The target was a Chitinophaga enzyme of the catechol 2,3-dioxygenase-like lactoylglutathione lyase family, and the sequence used may represent one domain of it. The site comprised the face of a helix, an adjoining loop that runs into an acidic strand, and nearby strand and loop residues.

Target sequence: MKLNHANLPVPDVPALRDFFVQYFHFTVLAAPAPDKFVVLRDDAGFILNLMQAKESPEESGYPRNFHIGFFVDTPEQVRAQYAALNAAGIRTGDMEELRRGGFSSVTFYCHAPGGLLVEVSSQS

Starting binder, a 118-residue nanobody: QVQLVESGGGLVQPGGSLRLSCVASGFISSPHDMNWFRQAPGKEREFVAGVTKTGSFTYYADSVKGRFTVSRDDAKNTVYLQMNSLKPEDTGVYYCKRNGKFGEPPLWGQGTQVTVSS

Predicted structure:
């Protein structure tokens, strides 16, 4: 078996739908309730459900270190995504470049609508 | 407390050049990725150019590519925006923005006015 889907409670389903479609190559597989529940699928077939949080919108914050991440093949792909997200006005942290022993990485975090942290990283 | 102060704005004719500076003041423990944004009256703030803290990567909005150059001088805690071949569409208030370490909010400067008019 493999991990192949997640259900993410979110404060604003249309906003997160548009964010993942526009910047992370997701497609809308189904929208049973377009304002409250949509099903997204990435290029590899991973399923991400966005579900309106049951609590008040003010209670929609995630735990401090919660995030989801995308590994991409090359540092150049990380840089391209970084440039695109900054150009769109999406809040990003600093890009971190690490080289240690035989390990190398280029990584940044961005803030999706509703306070979700999203990591983009290339590891080698 | 770190503050960002932009300067070098002014009135310039179409085709002219300006060099903007963004000076970071206060206690500065490490470099950060830096961006330039601009805002024309009645429009949303839009990205112009950026440079990573190492200086290894620069990136530009399509509308300014080939005309603007971002650079940094960490010894002076300063980021520059060289603007050549200016057009009326480049008119606006130019802001520098500092990204931050994981968990830190971004920091914005107060802006400097650039006006391109004949």
């Amino acid at each position: 078996m493999k991990l192949n889907h997640a259900n993410l409670p979110v404060p604003d389903v249309p906003a997160l739908r548009d964010f993942f479609v526009q910047y992370f190559h997701f497609t809308v597989l189904a929208a049973p309730a377009p304002d409250k529940f949509v099903v997204l699928r990435d290029d590899a077939g991973f399923i991400l459900n966005l579900m309106q949080a049951k609590e008040s919108p003010e209670e929609s914050g995630y735990p401090r270190n919660f995030h989801i991440g995308f590994f991409v093949d090359t540092p150049e792909q990380v840089r391209a995504q970084y440039a695109a997200l900054n150009a769109a006005g999406i809040r990003t942290g600093d890009m971190e470049e690490l080289r240690r022993g035989g390990f190398s990485s280029v990584t940044f975090y961005c803030h999706a609508p509703g306070g979700l942290l999203v990591e983009v990283s290339s590891q080698s | 407390q770190v503050q960002l102060v932009e300067s070098g704005g002014g009135l310039v004719q179409p085709g002219g050049s300006l060099r903007l500076s963004c000076v970071a003041s206060g206690f500065i423990s490490s470099p950060h990725d830096m961006n330039w944004f601009r805002q024309a009256p009645g429009k949303e703030r839009e990205f112009v150019a950026g440079v990573t803290k190492t200086g290894s990567f620069t990136y530009y909005a399509d509308s300014v590519k080939g005309r603007f150059t971002v650079s940094r001088d960490d010894a002076k805690n300063t980021v520059y925006l060289q603007m050549n071949s200016l057009k009326p569409e480049d008119t606006g208030v130019y802001y520098c923005k500092r990204n931050g370490k994981f968990g830190e909010p971004p920091l914005w400067g107060q802006g400097t006015q650039v006006t391109v008019s004949s």

All structures and effects on binding were computed, and none was tested by experiment. Residues are numbered sequentially along each chain, not by an antibody scheme.

In the starting model, binder F47, F57 and Y59 lay against the target helix spanning R79 to A87. Binder H32, D33, K53 and G100 gathered around target D94 in the loop, while binder F102 reached target Y109 and L117. Each variant was made from the best design so far and compared with it.

The predicted consequence of K53E was weakened binding. In CDR2, K53 had rested against target D94 and formed a salt bridge with target E96. Glutamate removed that bridge and placed a negative charge near both acids, so attraction probably gave way to repulsion. Contacts in CDR3 also shifted, and the starting design was retained.

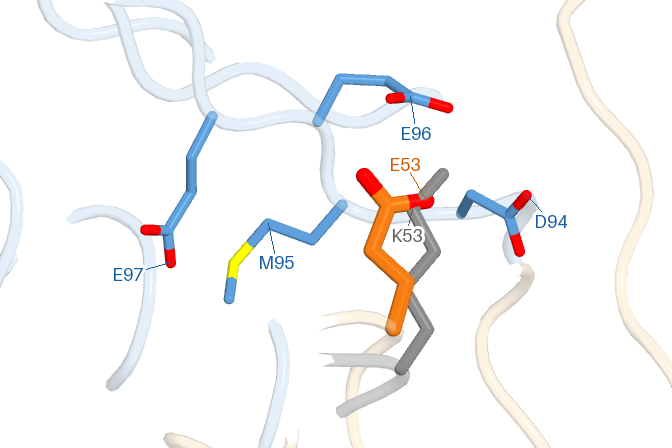
K53E, with the old side chain in gray, the new one in orange, and target D94, M95, E96 and E97 in blue. Dashes in these pictures mark polar contacts in a single prediction; the discussion ignores those that don't recur across predictions.

A variant combining D33E, Y59Q and G100L was evaluated and predicted to bind far more weakly than the starting design. D33 in CDR1 had hydrogen-bonded to target Y82, D94 and the M95 backbone. Y59 in CDR2 had covered target Y82, A83 and N86, and G100 in CDR3 had shared a backbone hydrogen bond with target D94. The variant could not be placed reliably on the target, and the loss could not be assigned to any one mutation.

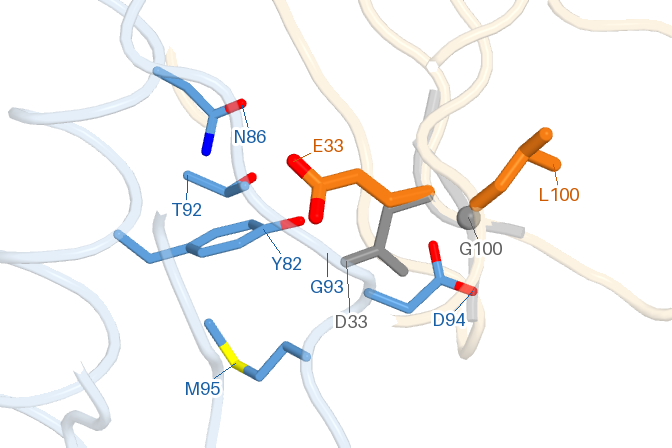
D33E and G100L, with the variant laid onto the earlier design's pose, beside target Y82, D94 and M95.

With D33K in place, the modeled binder appeared to underperform the starting design by a wide margin. D33 sat close to the like charge of target D94, so lysine might have seemed a better partner, yet no dependable binding arrangement emerged. The hydrogen bonds of the short aspartate side chain probably outweighed its electrostatic cost.

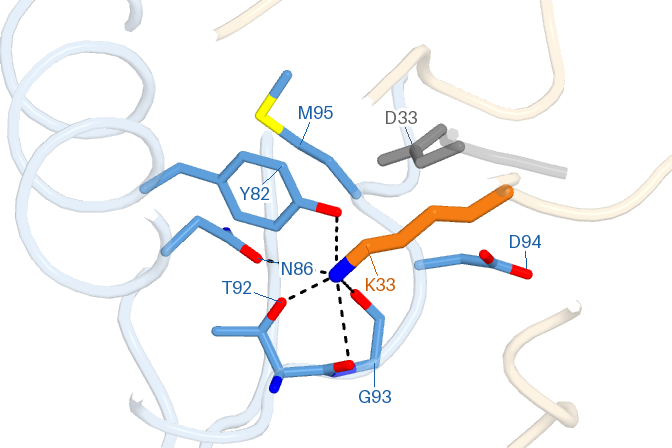
D33K near target Y82, G93, D94 and M95.

Introducing P105L produced no appreciable shift in predicted binding. Proline and leucine at this CDR3 position both only grazed target R91, consistent with a peripheral role. The mutation was not carried forward.

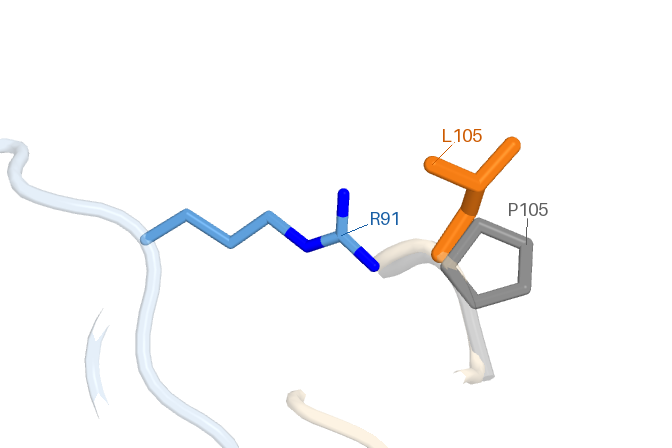
P105L beside target R91.

For F57T, computed binding to the target was much lower. The F57 ring in CDR2 had lain against target R79 and A83, whereas threonine made only marginal contact with R79. The smaller side chain apparently left this part of the helix uncovered.

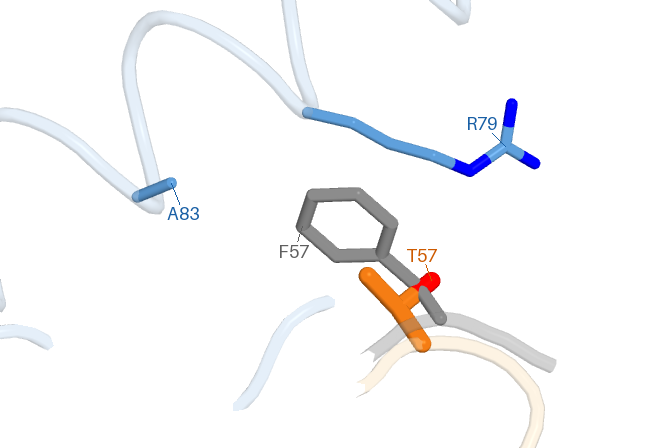
F57T facing target R79 and A83.

With the binder carrying F57D, the modeled complex appeared far less stable than the starting one. Aspartate formed a salt bridge with target R79 but also approached the negative charge of target E97, and binder Y59 lost contact with target N86. The new ion pair seemingly could not offset the missing ring and the nearby repulsion.

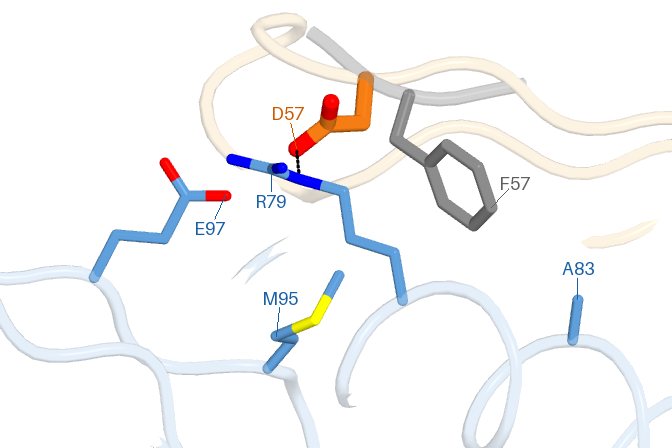
F57D among target R79, A83, M95 and E97.

The consequence of F57E was greatly weakened predicted binding. With the longer acid replacing the ring that had contacted target R79 and A83, modeling gave no trustworthy complex to inspect. Together, the threonine, aspartate and glutamate results suggested that this position needed a broad nonpolar surface more than a charge complementary to the arginine.

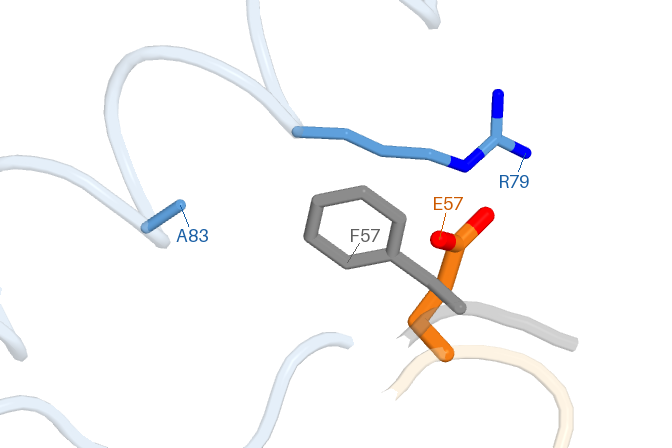
F57E next to target R79 and A83.

On evaluation, a variant with D33F, F57Y and G100R was predicted to bind much more weakly than the starting design, which remained the best so far. Its position on the target was uncertain. Bulky residues at binder positions 33 and 100 may have crowded the loop around target D94, but the mutations were not separated, so tolerance for tyrosine at binder position 57 stayed unknown.

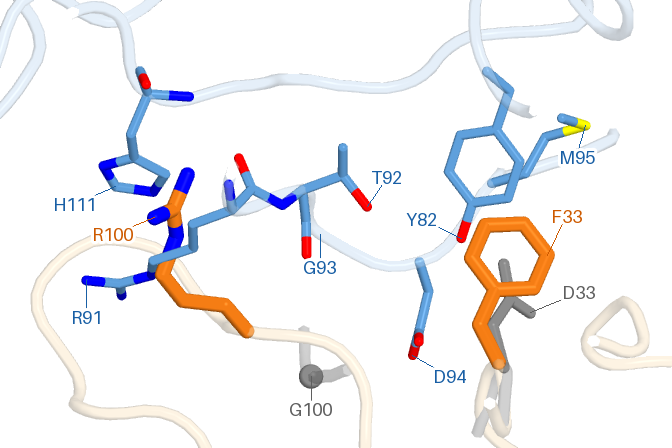
D33F and G100R, with the variant laid onto the earlier design's pose, near target Y82, R91, D94 and H111.

With N35L in place, the binder was predicted to outbind the starting design. N35 in CDR1 had scarcely reached target N86, whereas leucine settled against it. Binder N99 gained a hydrogen bond to the same target residue, while framework F47 lost its contact there. A nonpolar side chain of similar size probably filled this space better, and the variant became the best design so far.

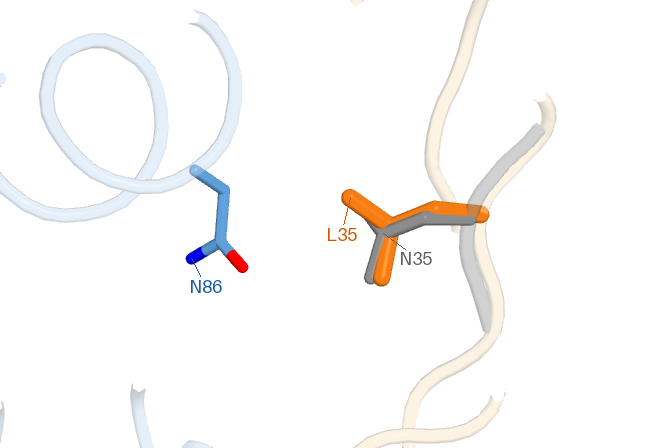
N35L beside target N86.

Introducing D33P into the N35L design brought a steep decline in predicted binding, and the mutation was discarded. No reliable complex was obtained. Proline lacks both a carboxylate and a backbone amide hydrogen, so it was unlikely to reproduce the bonds from D33 to target Y82, D94 and M95. As with lysine, removing the negative charge near target D94 brought no net benefit.

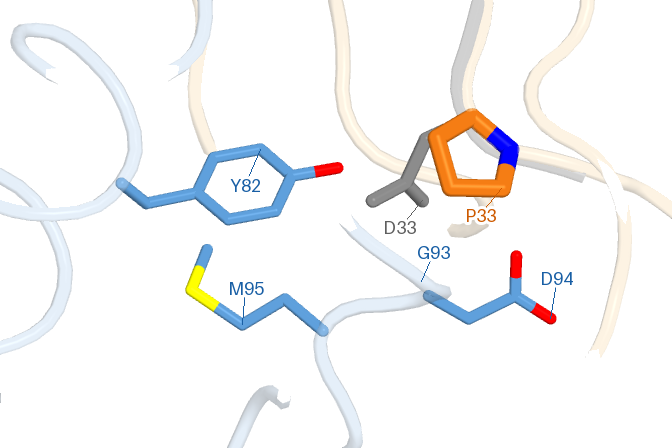
D33P near target Y82, G93, D94 and M95.

For F102V, predicted binding was higher than for the N35L design. Valine at this CDR3 position preserved the contacts with target Y109 and L117, and new backbone hydrogen bonds ran from binder G100 to target D94 and from binder G103 to target R91. The smaller hydrophobic residue may have let the loop seat more closely. F102V was carried forward with N35L.

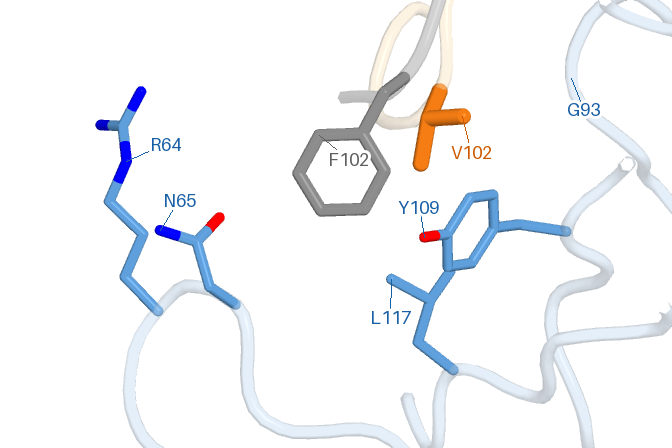
F102V among target R64, N65, G93, Y109 and L117.

Carrying T52I, T54S and G103Y, the binder formed a modeled complex that appeared more stable than that of the best design so far. In CDR2, I52 kept the threonine's contacts with target Y82 and M95 while offering them a more hydrophobic surface. S54 hydrogen-bonded to target E97, which T54 had only skimmed.

In CDR3, Y103 retained the backbone bond to target R91, leaned on target R64 and hydrogen-bonded to the backbone of target N65. Binder V102 gained a backbone bond to target H111, while binder F57 lost a contact with target Y82. Any of the three mutations could have contributed, and all were kept.

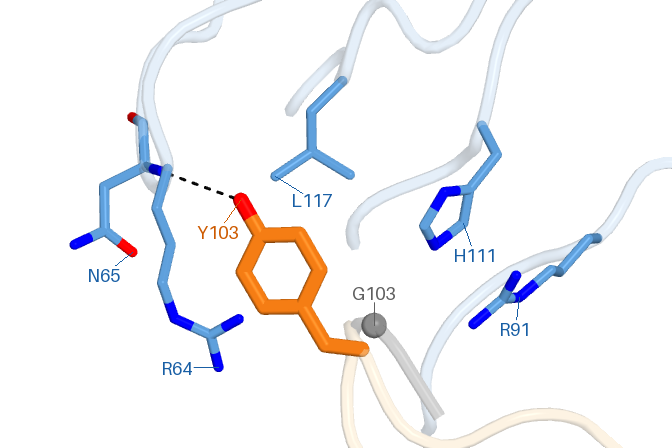
G103Y among target R64, N65, R91, H111 and L117.

The combined consequence of K53I, Y59A and Y103W was sharply weakened predicted binding. I53 still touched target D94 but could not form the salt bridge with target E96. A59 reached target A83 but no longer Y82 or N86, and W103 stayed against target R64 without the hydrogen bonds to N65 and R91. Contacts of binder D33, F47 and N99 also changed. Each mutation removed interactions, but their individual costs were unresolved, and none was kept.

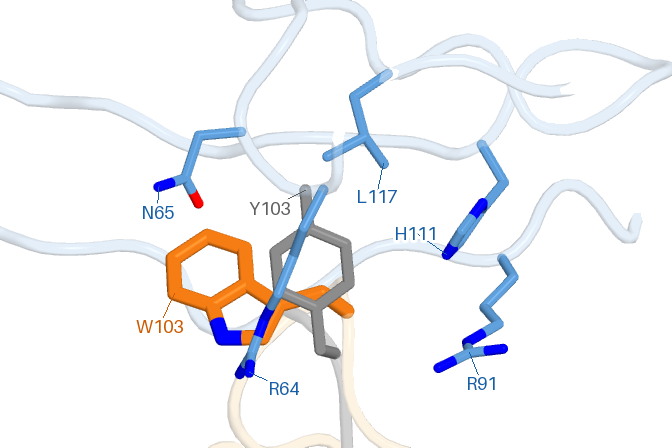
Y103W near target R64, N65 and R91.

When G100S was evaluated, the binder was predicted to bind about as strongly as the best design so far. Serine preserved the backbone-to-backbone bond with target D94, although another bond to that residue was lost, as was the one from binder Y103 to target R91. A small side chain thus seemed tolerable here, but glycine was retained.

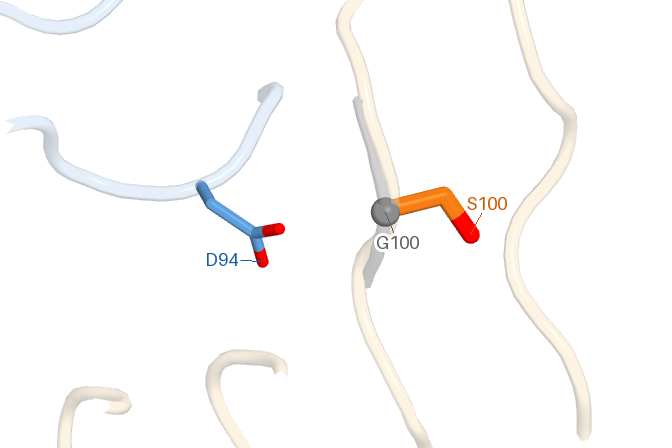
G100S beside target D94.

With Y59M in place, the modeled binder appeared to roughly match the best design so far. Methionine maintained contact with target Y82 and A83 and gave up N86. This suggested that a long nonpolar side chain could stand in for the aromatic ring on this part of the helix. Tyrosine stayed in the design.

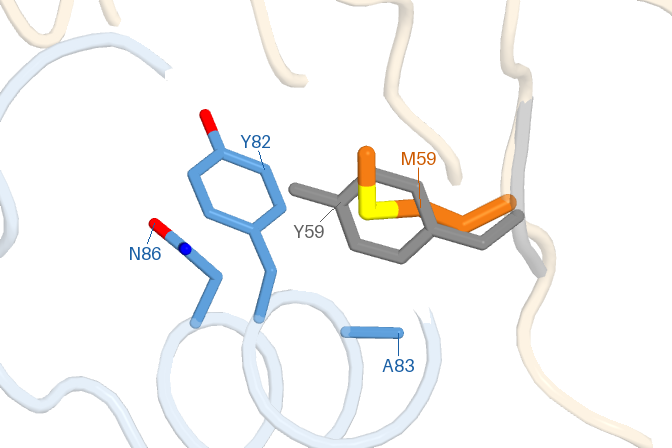
Y59M facing target Y82, A83 and N86.

Introducing N99F led to a decline in predicted binding. N99 in CDR3 had hydrogen-bonded to target Y82, N86 and T92, whereas phenylalanine pressed against these residues and D94 without such bonds. Binder D33 lost its packing against target Y82, and backbone bonds from binder G100 and Y103 were also lost. The ring probably disturbed a closely fitted polar network, and the mutation was not adopted.

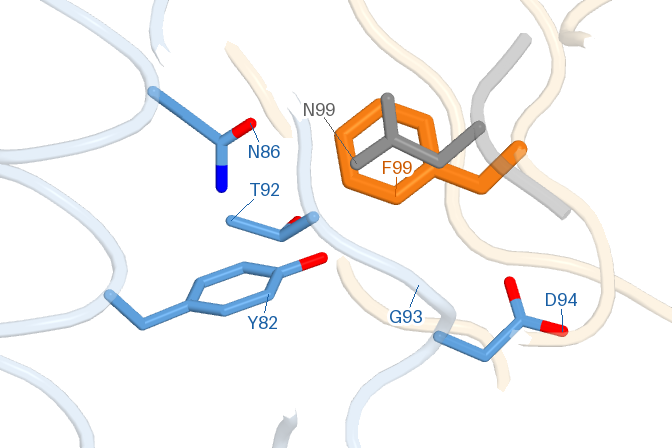
N99F among target Y82, N86, T92, G93 and D94.

The best design overall carried N35L, T52I, T54S, F102V and G103Y. It was predicted to bind far better than the starting nanobody, and its interface was modeled with confidence.

Final sequence: QVQLVESGGGLVQPGGSLRLSCVASGFISSPHDMLWFRQAPGKEREFVAGVIKSGSFTYYADSVKGRFTVSRDDAKNTVYLQMNSLKPEDTGVYYCKRNGKVYEPPLWGQGTQVTVSS

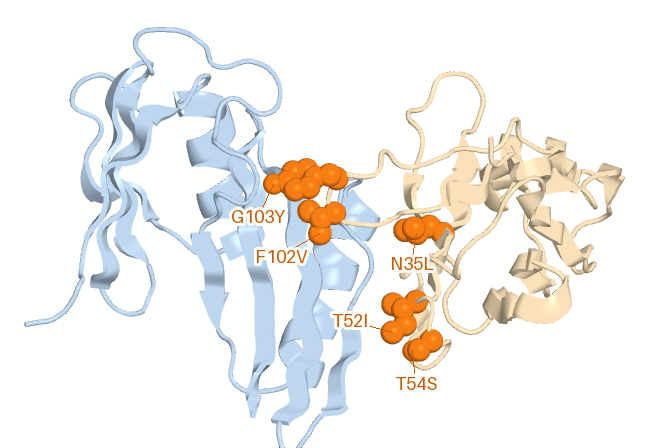
The whole final complex, with the target in pale blue, the binder in pale orange and the side chains that differ from the start as orange spheres.

Overall, the predictions favored a binder with a compact polar center: D33 and N99 hydrogen-bonding to target Y82 and the neighboring loop, and glycine or serine at position 100 pairing with the target D94 backbone. The helix favored nonpolar cover from binder L35, F57 and either tyrosine or methionine at 59. The acidic strand favored a positive K53 on the binder opposite target E96, and target Y109 and L117 were better served by valine than by phenylalanine at binder position 102. A hydrophobic I52, a hydroxyl-bearing S54 and a Y103 reaching target R64 and N65 were favored as a group. The predictions argued against replacing binder D33, placing an acid at 53, exchanging F57 for a small or acidic residue, or trading the hydrogen bonds of N99 for aromatic bulk.